The target is a hemerythrin domain-containing protein from an Elusimicrobiota bacterium.

Target sequence: MSTATEQLLKDHKMVRKILEGFRTDNPRFPEILKTLQRVVLGHAWFEDEFLLPALKARPLIFKPFWVEISQEHEDIAALLALLRKTKLQERNPVEARVLTLRSLLDTHFAKEEDALFPLAEKVISEEGLTRMAVAMERRKNEVREVSKT

Starting antibody Fv, with VH and VL each numbered sequentially: VH: EVQLLESGGGVVQPGGSLRLSCAASGFDINRSRMNWVRQAPGRGLEWVSAISSSGSRTYYADSVKGRFTISRDNSKNTLYLQMNSLRAEDTAVYYCAKQDFIITDDVFVESPLYWGQGTLVTVSS VL: DIVMTQSPLSLPVTPGEPASISCRSSQSLLNDGGYSSLDWYLQKPGQSPQLLIYLVSNRFSGVPDRFSGSGSGTDFTLKISRVEAEDVGVYYCMQNSDFTLTFGQGTRLEIK

Backbone model:
């Protein structure tokens, strides 16, 4: 049974795979952008709602780290929203924003892999991370059930 | 193995400009918060500037704000400090420093753990 | 701006004797969890600074147990129980409680 950090790491691998096709010369670029936005913002939402609150309740938490994680979630969301509004015929702005998004996601995921997830695994028990994973999966299923109506 | 090598120091007149470089090896510069710290001759350490691991946030000491700009080039794995409107009090050895995490059962902190050897900047009239 | 003030600025010590260095911050370094973000660094002659103590009292890997740190809020102390020749250098306290770093003036430890 996988833990919450193992599931979040799987999300990183999925996003990296999606990014392989995320190029302005790909005719499926608009579809890939929609998929990327949904997966990335969903991933960030699970971190914000489950993982970060559990960690912030503990002492000895370095304040600039938390502020930067939260700001990076907001920056990623804003850039994805901006890309969704940008016309593909505006090629130079679109290409620049794609490169910026790739860099931001790469460094953000690296910070989570190098620090956030190891911290969670250190201070939250394996049972706690497994219960969190179950809660995250239940919430995913609730969202899917609503969309079927 | 983490290594940091500063370069670009020299002698410059007041009001002049200089660009410092810090070549990083043994890690990707885009995975760490990086700092510039300076040490005037016969004086103590003074923090100058930092850039977040994502590069999206930069921070400056009040003494250099508006005159210095921290930046990096990830493809060259290099940190920069652009210094403009230089003053005599900017004379110092400039170090770059990599912050890293210390994670134990009870502790999560980020501290400057790796330092270069420094490069000397002399501002003299 | 947080100001870090060290004393003494010069500390001659006979080998084998204890040493004590004080650091005071201009405002509290306490976080919401009651911990103070205060590090101690040593700069040996001709070398770059190296971390000794983080978060007031935690020895960094490889630091001998003769080094200890204590304090809270605004007042902090580094102690060396028995000074050895390799302990020569300049000791700095550093606050790390926000987006900026601030060093004390340094304490030069010398062998008499």
């Amino acid at each position: 049974m996988s833990t919450a950090t193992e599931q979040l790491l799987k999300d990183h691998k999925m996003v990296r795979k999606i990014l392989e096709g995320f190029r302005t010369d790909n005719p499926r670029f608009p579809e890939i952008l929609k998929t990327l936005q949904r997966v990335v913002l969903g991933h960030a939402w699970f971190e914000d709602e489950f993982l970060l609150p559990a960690l912030k309740a503990r002492p000895l938490i370095f304040k600039p780290f938390w502020v930067e994680i939260s700001q990076e979630h907001e920056d990623i969301a804003a850039l994805l929203a901006l890309l969704r509004k940008t016309k593909l015929q505006e090629r130079n702005p679109v290409e620049a924003r794609v490169l910026t998004l790739r860099s931001l996601l790469d460094t953000h995921f690296a910070k989570e892999e190098d620090a956030l997830f190891p911290l969670a695994e250190k201070v939250i028990s394996e049972e706690g991370l497994t219960r969190m994973a179950v809660a995250m999966e239940r919430r995913k299923n609730e969202v899917r059930e609503v969309s079927k109506t | 193995e983490v290594q940091l090598l500063e370069s670009g120091g020299g002698v410059v007149q007041p009001g002049g400009s200089l660009r410092l470089s810090c070549a990083a090896s043994g890690f990707d510069i885009n995975r760490s918060r990086m700092n510039w710290v300076r040490q005037a001759p016969g004086r103590g350490l003074e923090w100058v500037s930092a850039i977040s691991s994502s590069g999206s946030r930069t921070y400056y000491a009040d003494s250099v704000k508006g005159r210095f700009t921290i930046s990096r080039d990830n493809s060259k794995n290099t940190l920069y400090l652009q210094m403009n409107s230089l003053r005599a009090e900017d004379t110092a050895v400039y170090y770059c420093a990599k912050q890293d995490f210390i994670i134990t059962d009870d502790v999560f902190v980020e501290s400057p753990l790796y330092w270069g050897q420094g490069t000397l900047v002399t501002v003299s009239s | 701006d947080i100001v870090m003030t060290q004393s003494p600025l010069s500390l001659p010590v006979t080998p084998g004797e204890p040493a004590s260095i004080s650091c005071r911050s201009s405002q509290s370094l306490l976080n919401d969890g009651g911990y103070s973000s205060l590090d101690w660094y040593l700069q040996k002659p001709g070398q770059s600074p190296q971390l000794l103590i983080y978060l007031v009292s935690n020895r960094f890997s490889g630091v001998p147990d003769r080094f200890s740190g204590s304090g809270s809020g605004t007042d902090f102390t580094l102690k060396i129980s028995r000074v050895e020749a390799e302990d020569v250098g300049v000791y700095y306290c550093m606050q790390n409680s926000d987006f900026t770093l601030t060093f004390g003036q340094g304490t030069r430890l010398e062998i008499k």

All structures described here are models of the binder with its target, and the binding outcomes drawn from them are computed, not measured.

## Trial 1: VH F101->Y

The first mutation, VH F101->Y, adds a hydroxyl to a CDR-H3 ring that lies against the target's helical residues F65 and A115. The predicted effect is positive, and this variant becomes the parent.

The tyrosine keeps the same partners, while VH S53 loses its hydrogen bond to target K111. Retaining the ring probably preserves the fit to this nonpolar patch, but the contacts do not explain the gain.

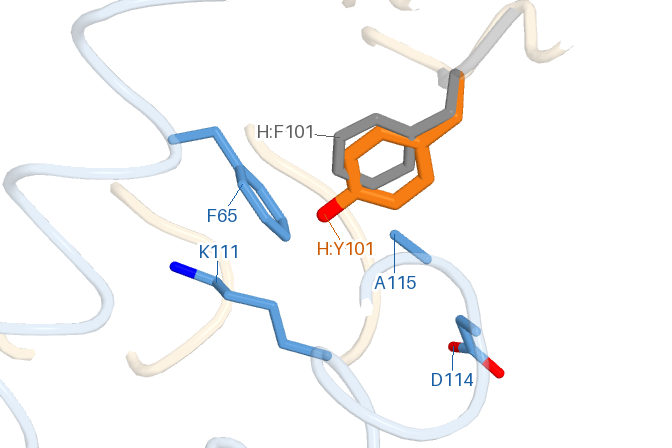
VH F101->Y beside target F65, K111, D114 and A115, with the old side chain in gray, the new one in orange and target residues in blue. The close-ups each come from a single predicted structure, whose polar contacts are dashed; the text goes by what most predictions agree on, which may be fewer bonds.

## Trial 2: VH R31->F

In CDR-H1, VH R31 rests on target A110 and forms a salt bridge with D114. With VH R31->F, the design comes out far behind the parent in the prediction.

The modelled complex is too uncertain to show new contacts. Phenylalanine offers the aspartate neither a charge nor a hydrogen bond, and its rigid ring may fit poorly where a flexible chain lay.

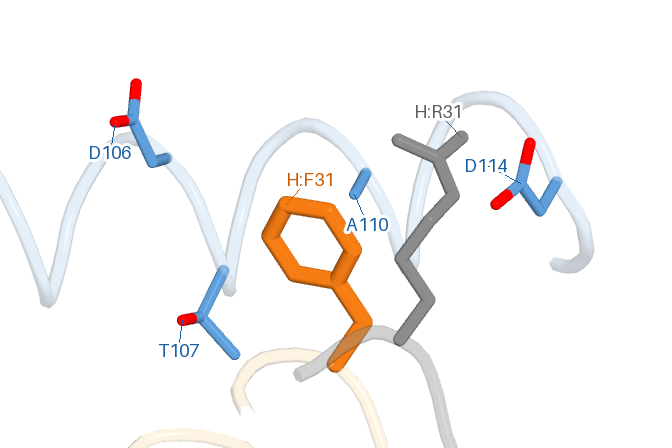
VH R31->F with target D106, T107, A110 and D114.

## Trial 3: VH Y101->L / VL Y35->T

This trial replaces two tyrosines: VH Y101, which contacts target F65 and A115, and VL Y35 in CDR-L1, which contacts the target's loop residue L60. The calculation strongly disfavors the pair.

No reliable binding arrangement emerges. Both mutations trade a broad ring for a smaller side chain, which could loosen nonpolar packing, but their effects cannot be separated.

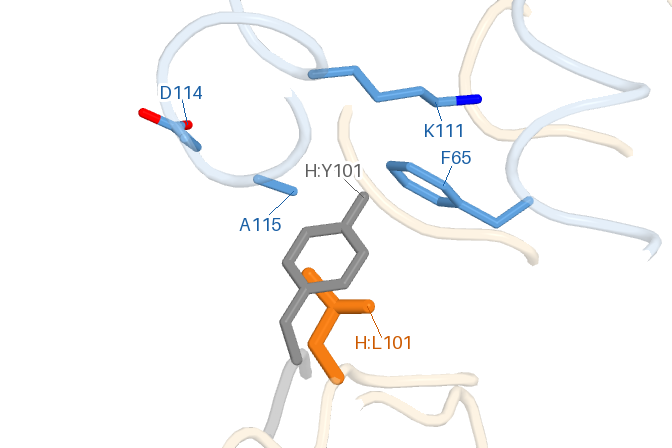
VH Y101->L with target F65, K111, D114 and A115.

## Trial 4: VH R33->L / VH Y59->W

Target E68 forms a salt bridge with VH R33 in CDR-H1 and accepts a hydrogen bond from VH Y59 in CDR-H2. Changing them to leucine and tryptophan is expected to hurt considerably.

The binder's placement becomes unresolved. Removing both the positive charge and the hydroxyl may leave the glutamate poorly accommodated among nonpolar groups, although either mutation could be responsible.

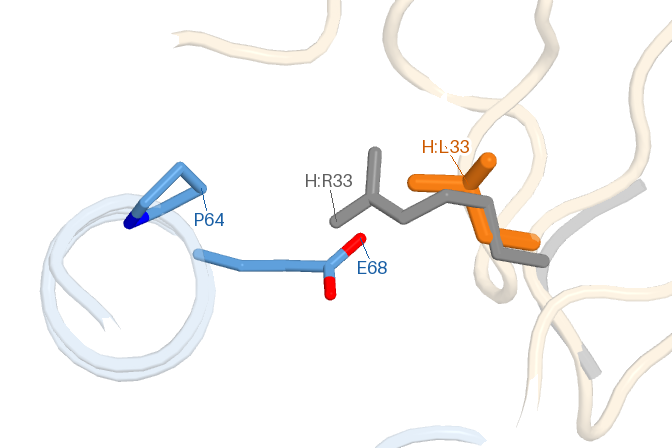
VH R33->L with target P64 and E68.

## Trial 5: VH E110->V

VH E110, in CDR-H3, sits against F62 of the target loop. When it becomes valine, the modelled interaction gets much weaker.

There is no dependable structure to inspect. A nonpolar residue might seem a natural partner for phenylalanine, but the short, branched valine may lack glutamate's reach or alter the shape of CDR-H3.

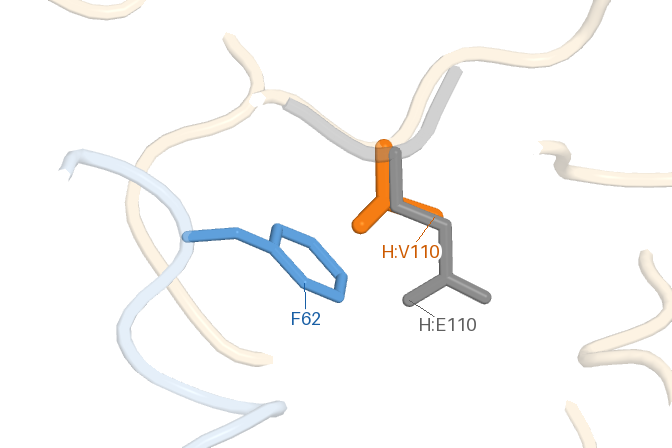
VH E110->V with target F62.

## Trial 6: VH S52->Y / VH F108->K

VH S52 in CDR-H2 only grazes target E68, whereas VH F108 in CDR-H3 nestles among target F62, F65, A115 and L119. The combined effect of tyrosine at the first position and lysine at the second is predicted to be strongly negative.

The model gives no trustworthy view of the interface. Placing a charge in a hydrophobic cluster is a plausible cause, though the bulky new tyrosine could also contribute.

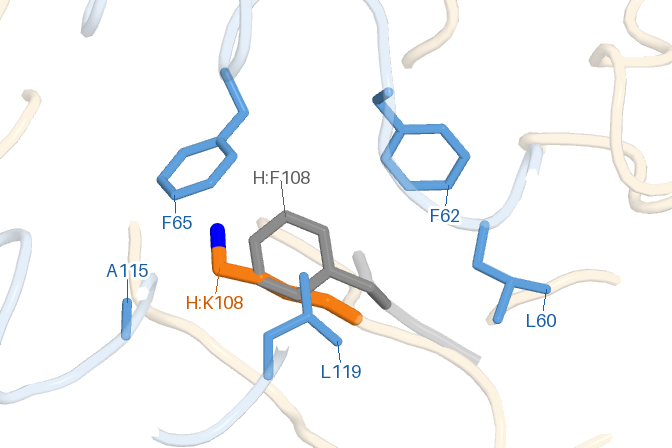
VH F108->K with target L60, F62, F65, A115 and L119.

## Trial 7: VH R31->Y / VL Y35->I

Here tyrosine replaces VH R31, the partner of target A110 and D114, and isoleucine replaces VL Y35, which leans on target L60. The variant comes out behind in the prediction.

VH Y31 lies across target D106, T107 and A110 and hydrogen-bonds to D106, while VL I35 still reaches L60. VH S53 regains its bond to target K111, but VH N30 loses contact with T107 and VH F108 with A115. As with phenylalanine, a ring at VH position 31 gives up the interaction with target D114. That may be the cost, although the VL mutation could share the blame.

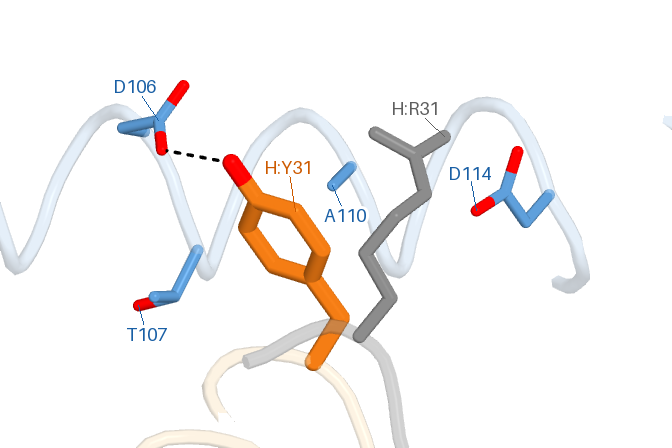
VH R31->Y with target D106, T107, A110 and D114.

## Trial 8: VH N30->Y / VH Y101->K

VH N30 in CDR-H1 touches target T107, and VH Y101 covers target F65 and A115. Substituting tyrosine and lysine, respectively, is heavily disfavored by the calculation.

The new contacts cannot be assigned with confidence. Lysine is a poor chemical match for the nonpolar patch, and the result agrees with trial 3 in suggesting that VH position 101 prefers a ring. Both trials include a second mutation, however, so neither establishes this.

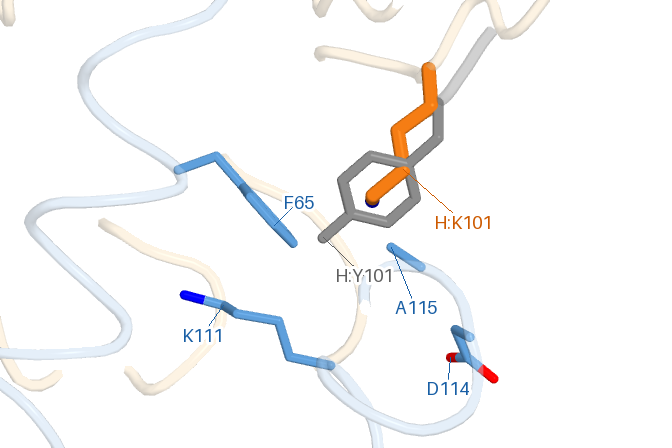
VH Y101->K with target F65, K111, D114 and A115.

## Trial 9: VH S56->Y

The mutation VH S56->Y enlarges a CDR-H2 residue that just brushes target D75. The modelled interaction gets weaker.

The tyrosine does find partners in target D75, T100 and L104. Elsewhere, VH T104 gains a backbone hydrogen bond to target K122, and VH V109 meets F62. However, target E68 loses its bonds to VH R33 and VH Y59 and now lies near the like-charged VH E110, while target E72 loses its bond to VH S54. The ring may shift the binder enough to outweigh the added packing.

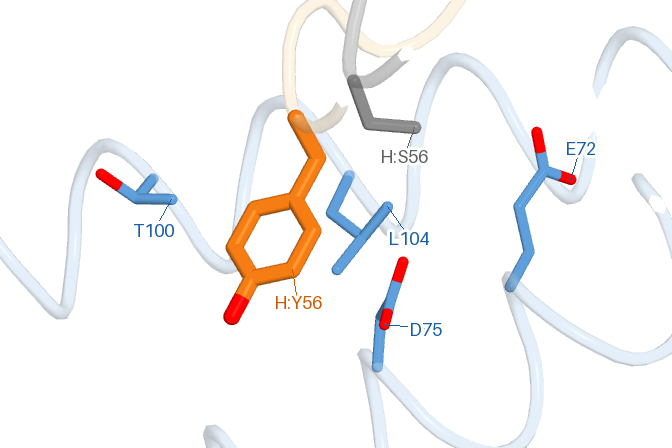
VH S56->Y with target E72, D75, T100 and L104.

## Trial 10: VH R31->N

This trial puts a shorter, neutral asparagine in place of VH R31, which contacts target A110 and pairs with D114. The predicted outcome is essentially unchanged, and the parent is retained.

VH N31 still touches A110 and replaces the salt bridge with a hydrogen bond to D114. A polar partner for this aspartate therefore appears sufficient, even without a charge. The contacts of VH N30 with target T107, VH S54 with E72 and VH Y59 with E68 disappear at no evident net cost.

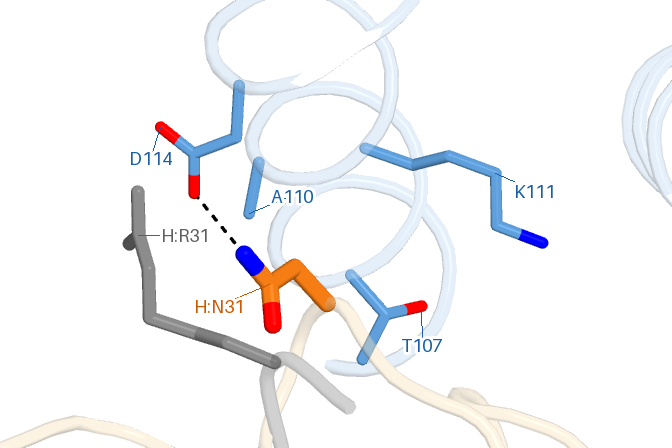
VH R31->N with target T107, A110, K111 and D114.

## Trial 11: VH E110->P

VH E110, the neighbor of target F62, is now changed to proline. This mutation is expected to hurt severely.

The calculation cannot settle on a position for the binder. Proline restricts the backbone and, like valine, is compact and uncharged. Together, the two results suggest that glutamate's length, charge or backbone preferences help CDR-H3 present itself to the target.

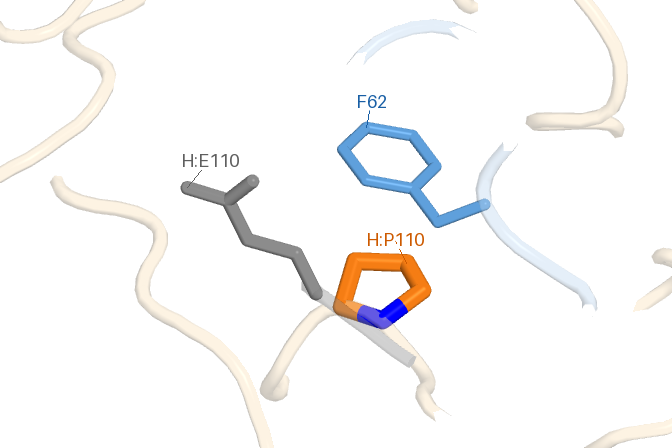
VH E110->P with target F62.

## Trial 12: VH S52->L

VH S52->L introduces a larger, nonpolar side chain where serine makes only marginal contact with target E68. The predicted effect is negative.

The leucine presses against E68, which loses its hydrogen bond to VH Y59 and ends up close to VH E110. VH S53 recovers its bond to target K111, but VH N30 parts from T107 and VH S54 from E72. Since the same losses are tolerated in trial 10, crowding of the charged E68 is the likelier cause, an explanation that could also apply to the tyrosine in trial 6.

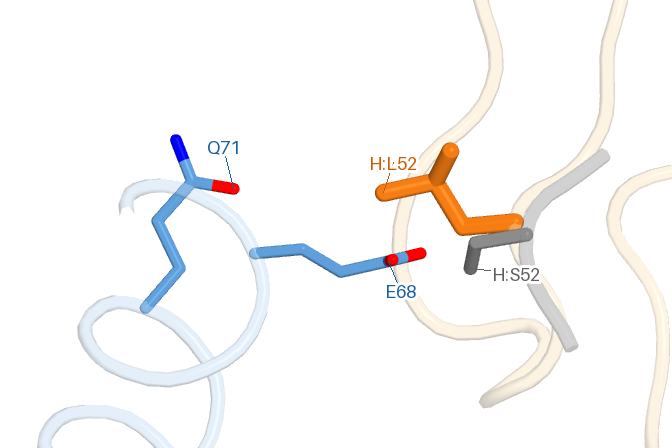
VH S52->L with target E68 and Q71.

## Trial 13: VH R31->N / VH T104->G

Asparagine again replaces VH R31, the contact for target A110 and D114, this time alongside glycine in place of VH T104, a CDR-H3 residue that skims target K122. The pair is favored by the calculation, and both mutations pass into the new parent.

VH N31 behaves as in trial 10, with the same losses elsewhere, and VH G104 remains at the fringe of target K122. VH S54 now contacts target T107, and VH V109 contacts F62. Because the asparagine alone makes little difference, the glycine probably supplies the gain, at least in this combination. Its backbone freedom may let CDR-H3 settle more closely on the target.

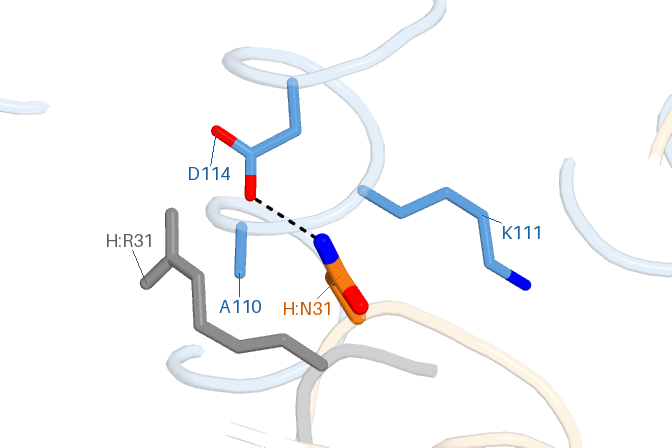
VH R31->N with target A110, K111 and D114.

## Trial 14: VH D28->A

VH D28->A removes a negative charge from a CDR-H1 position that has no persistent contact with the target. The variant comes out ahead in the prediction and becomes the parent.

The alanine makes no lasting contact either, so the interface offers no direct explanation. A change in loop conformation or in longer-range electrostatics is possible.

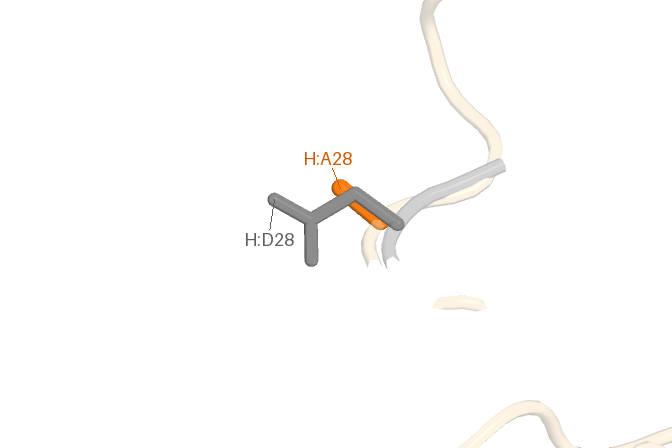
VH D28->A, with no target residue near enough to be drawn.

## The resulting design and the target's preferences

The best design carries VH D28->A / R31->N / F101->Y / T104->G and leaves VL unchanged. It comes out far ahead of the starting design in the prediction, and its interface is modelled with confidence.

Final sequence: VH: EVQLLESGGGVVQPGGSLRLSCAASGFAINNSRMNWVRQAPGRGLEWVSAISSSGSRTYYADSVKGRFTISRDNSKNTLYLQMNSLRAEDTAVYYCAKQDYIIGDDVFVESPLYWGQGTLVTVSS VL: DIVMTQSPLSLPVTPGEPASISCRSSQSLLNDGGYSSLDWYLQKPGQSPQLLIYLVSNRFSGVPDRFSGSGSGTDFTLKISRVEAEDVGVYYCMQNSDFTLTFGQGTRLEIK

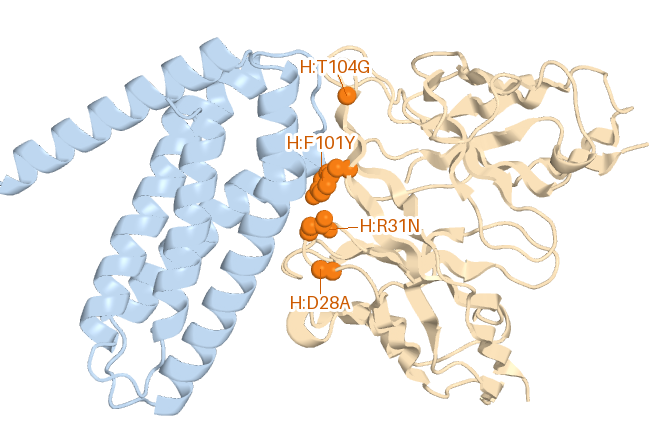
The whole final complex, with the target in pale blue, the binder in pale orange and side chains that differ from the start as orange spheres.

The predictions favor broad nonpolar coverage of the target's P59–F62 loop and the adjoining helices. VH Y101 and VH F108 supply rings against target F65, with VH F108 also reaching F62 and L119, and VH I103 covers A115, P118 and L119. VH V109, VH E110 and VL N96 also meet target F62, while VL Y35 lies on P59 and L60, and VL F99 on P64 and V67. Several of these binder positions are never varied, so their importance is inferred from the model alone.

Around this core, the calculation favors modest polar side chains. VH N30, VH N31, VH S53 and the framework residue VH N74 hydrogen-bond to target D106, D114, K111 and T107, respectively, and VL N31 bonds to the backbone of target I61. Alanine at VH 28 and, alongside VH N31, glycine at VH 104 are preferred despite offering little or no contact. Glutamate at VH 110 is preferred to valine or proline even though it lies near target E68.

The predictions argue against aromatic rings at VH 31 and added bulk at VH 52 or 56. With less certainty, because the mutations come in pairs, they also disfavor lysine at VH 101 or 108, loss of the rings at VH 101 and VL 35, and nonpolar replacements for the VH residues facing target E68.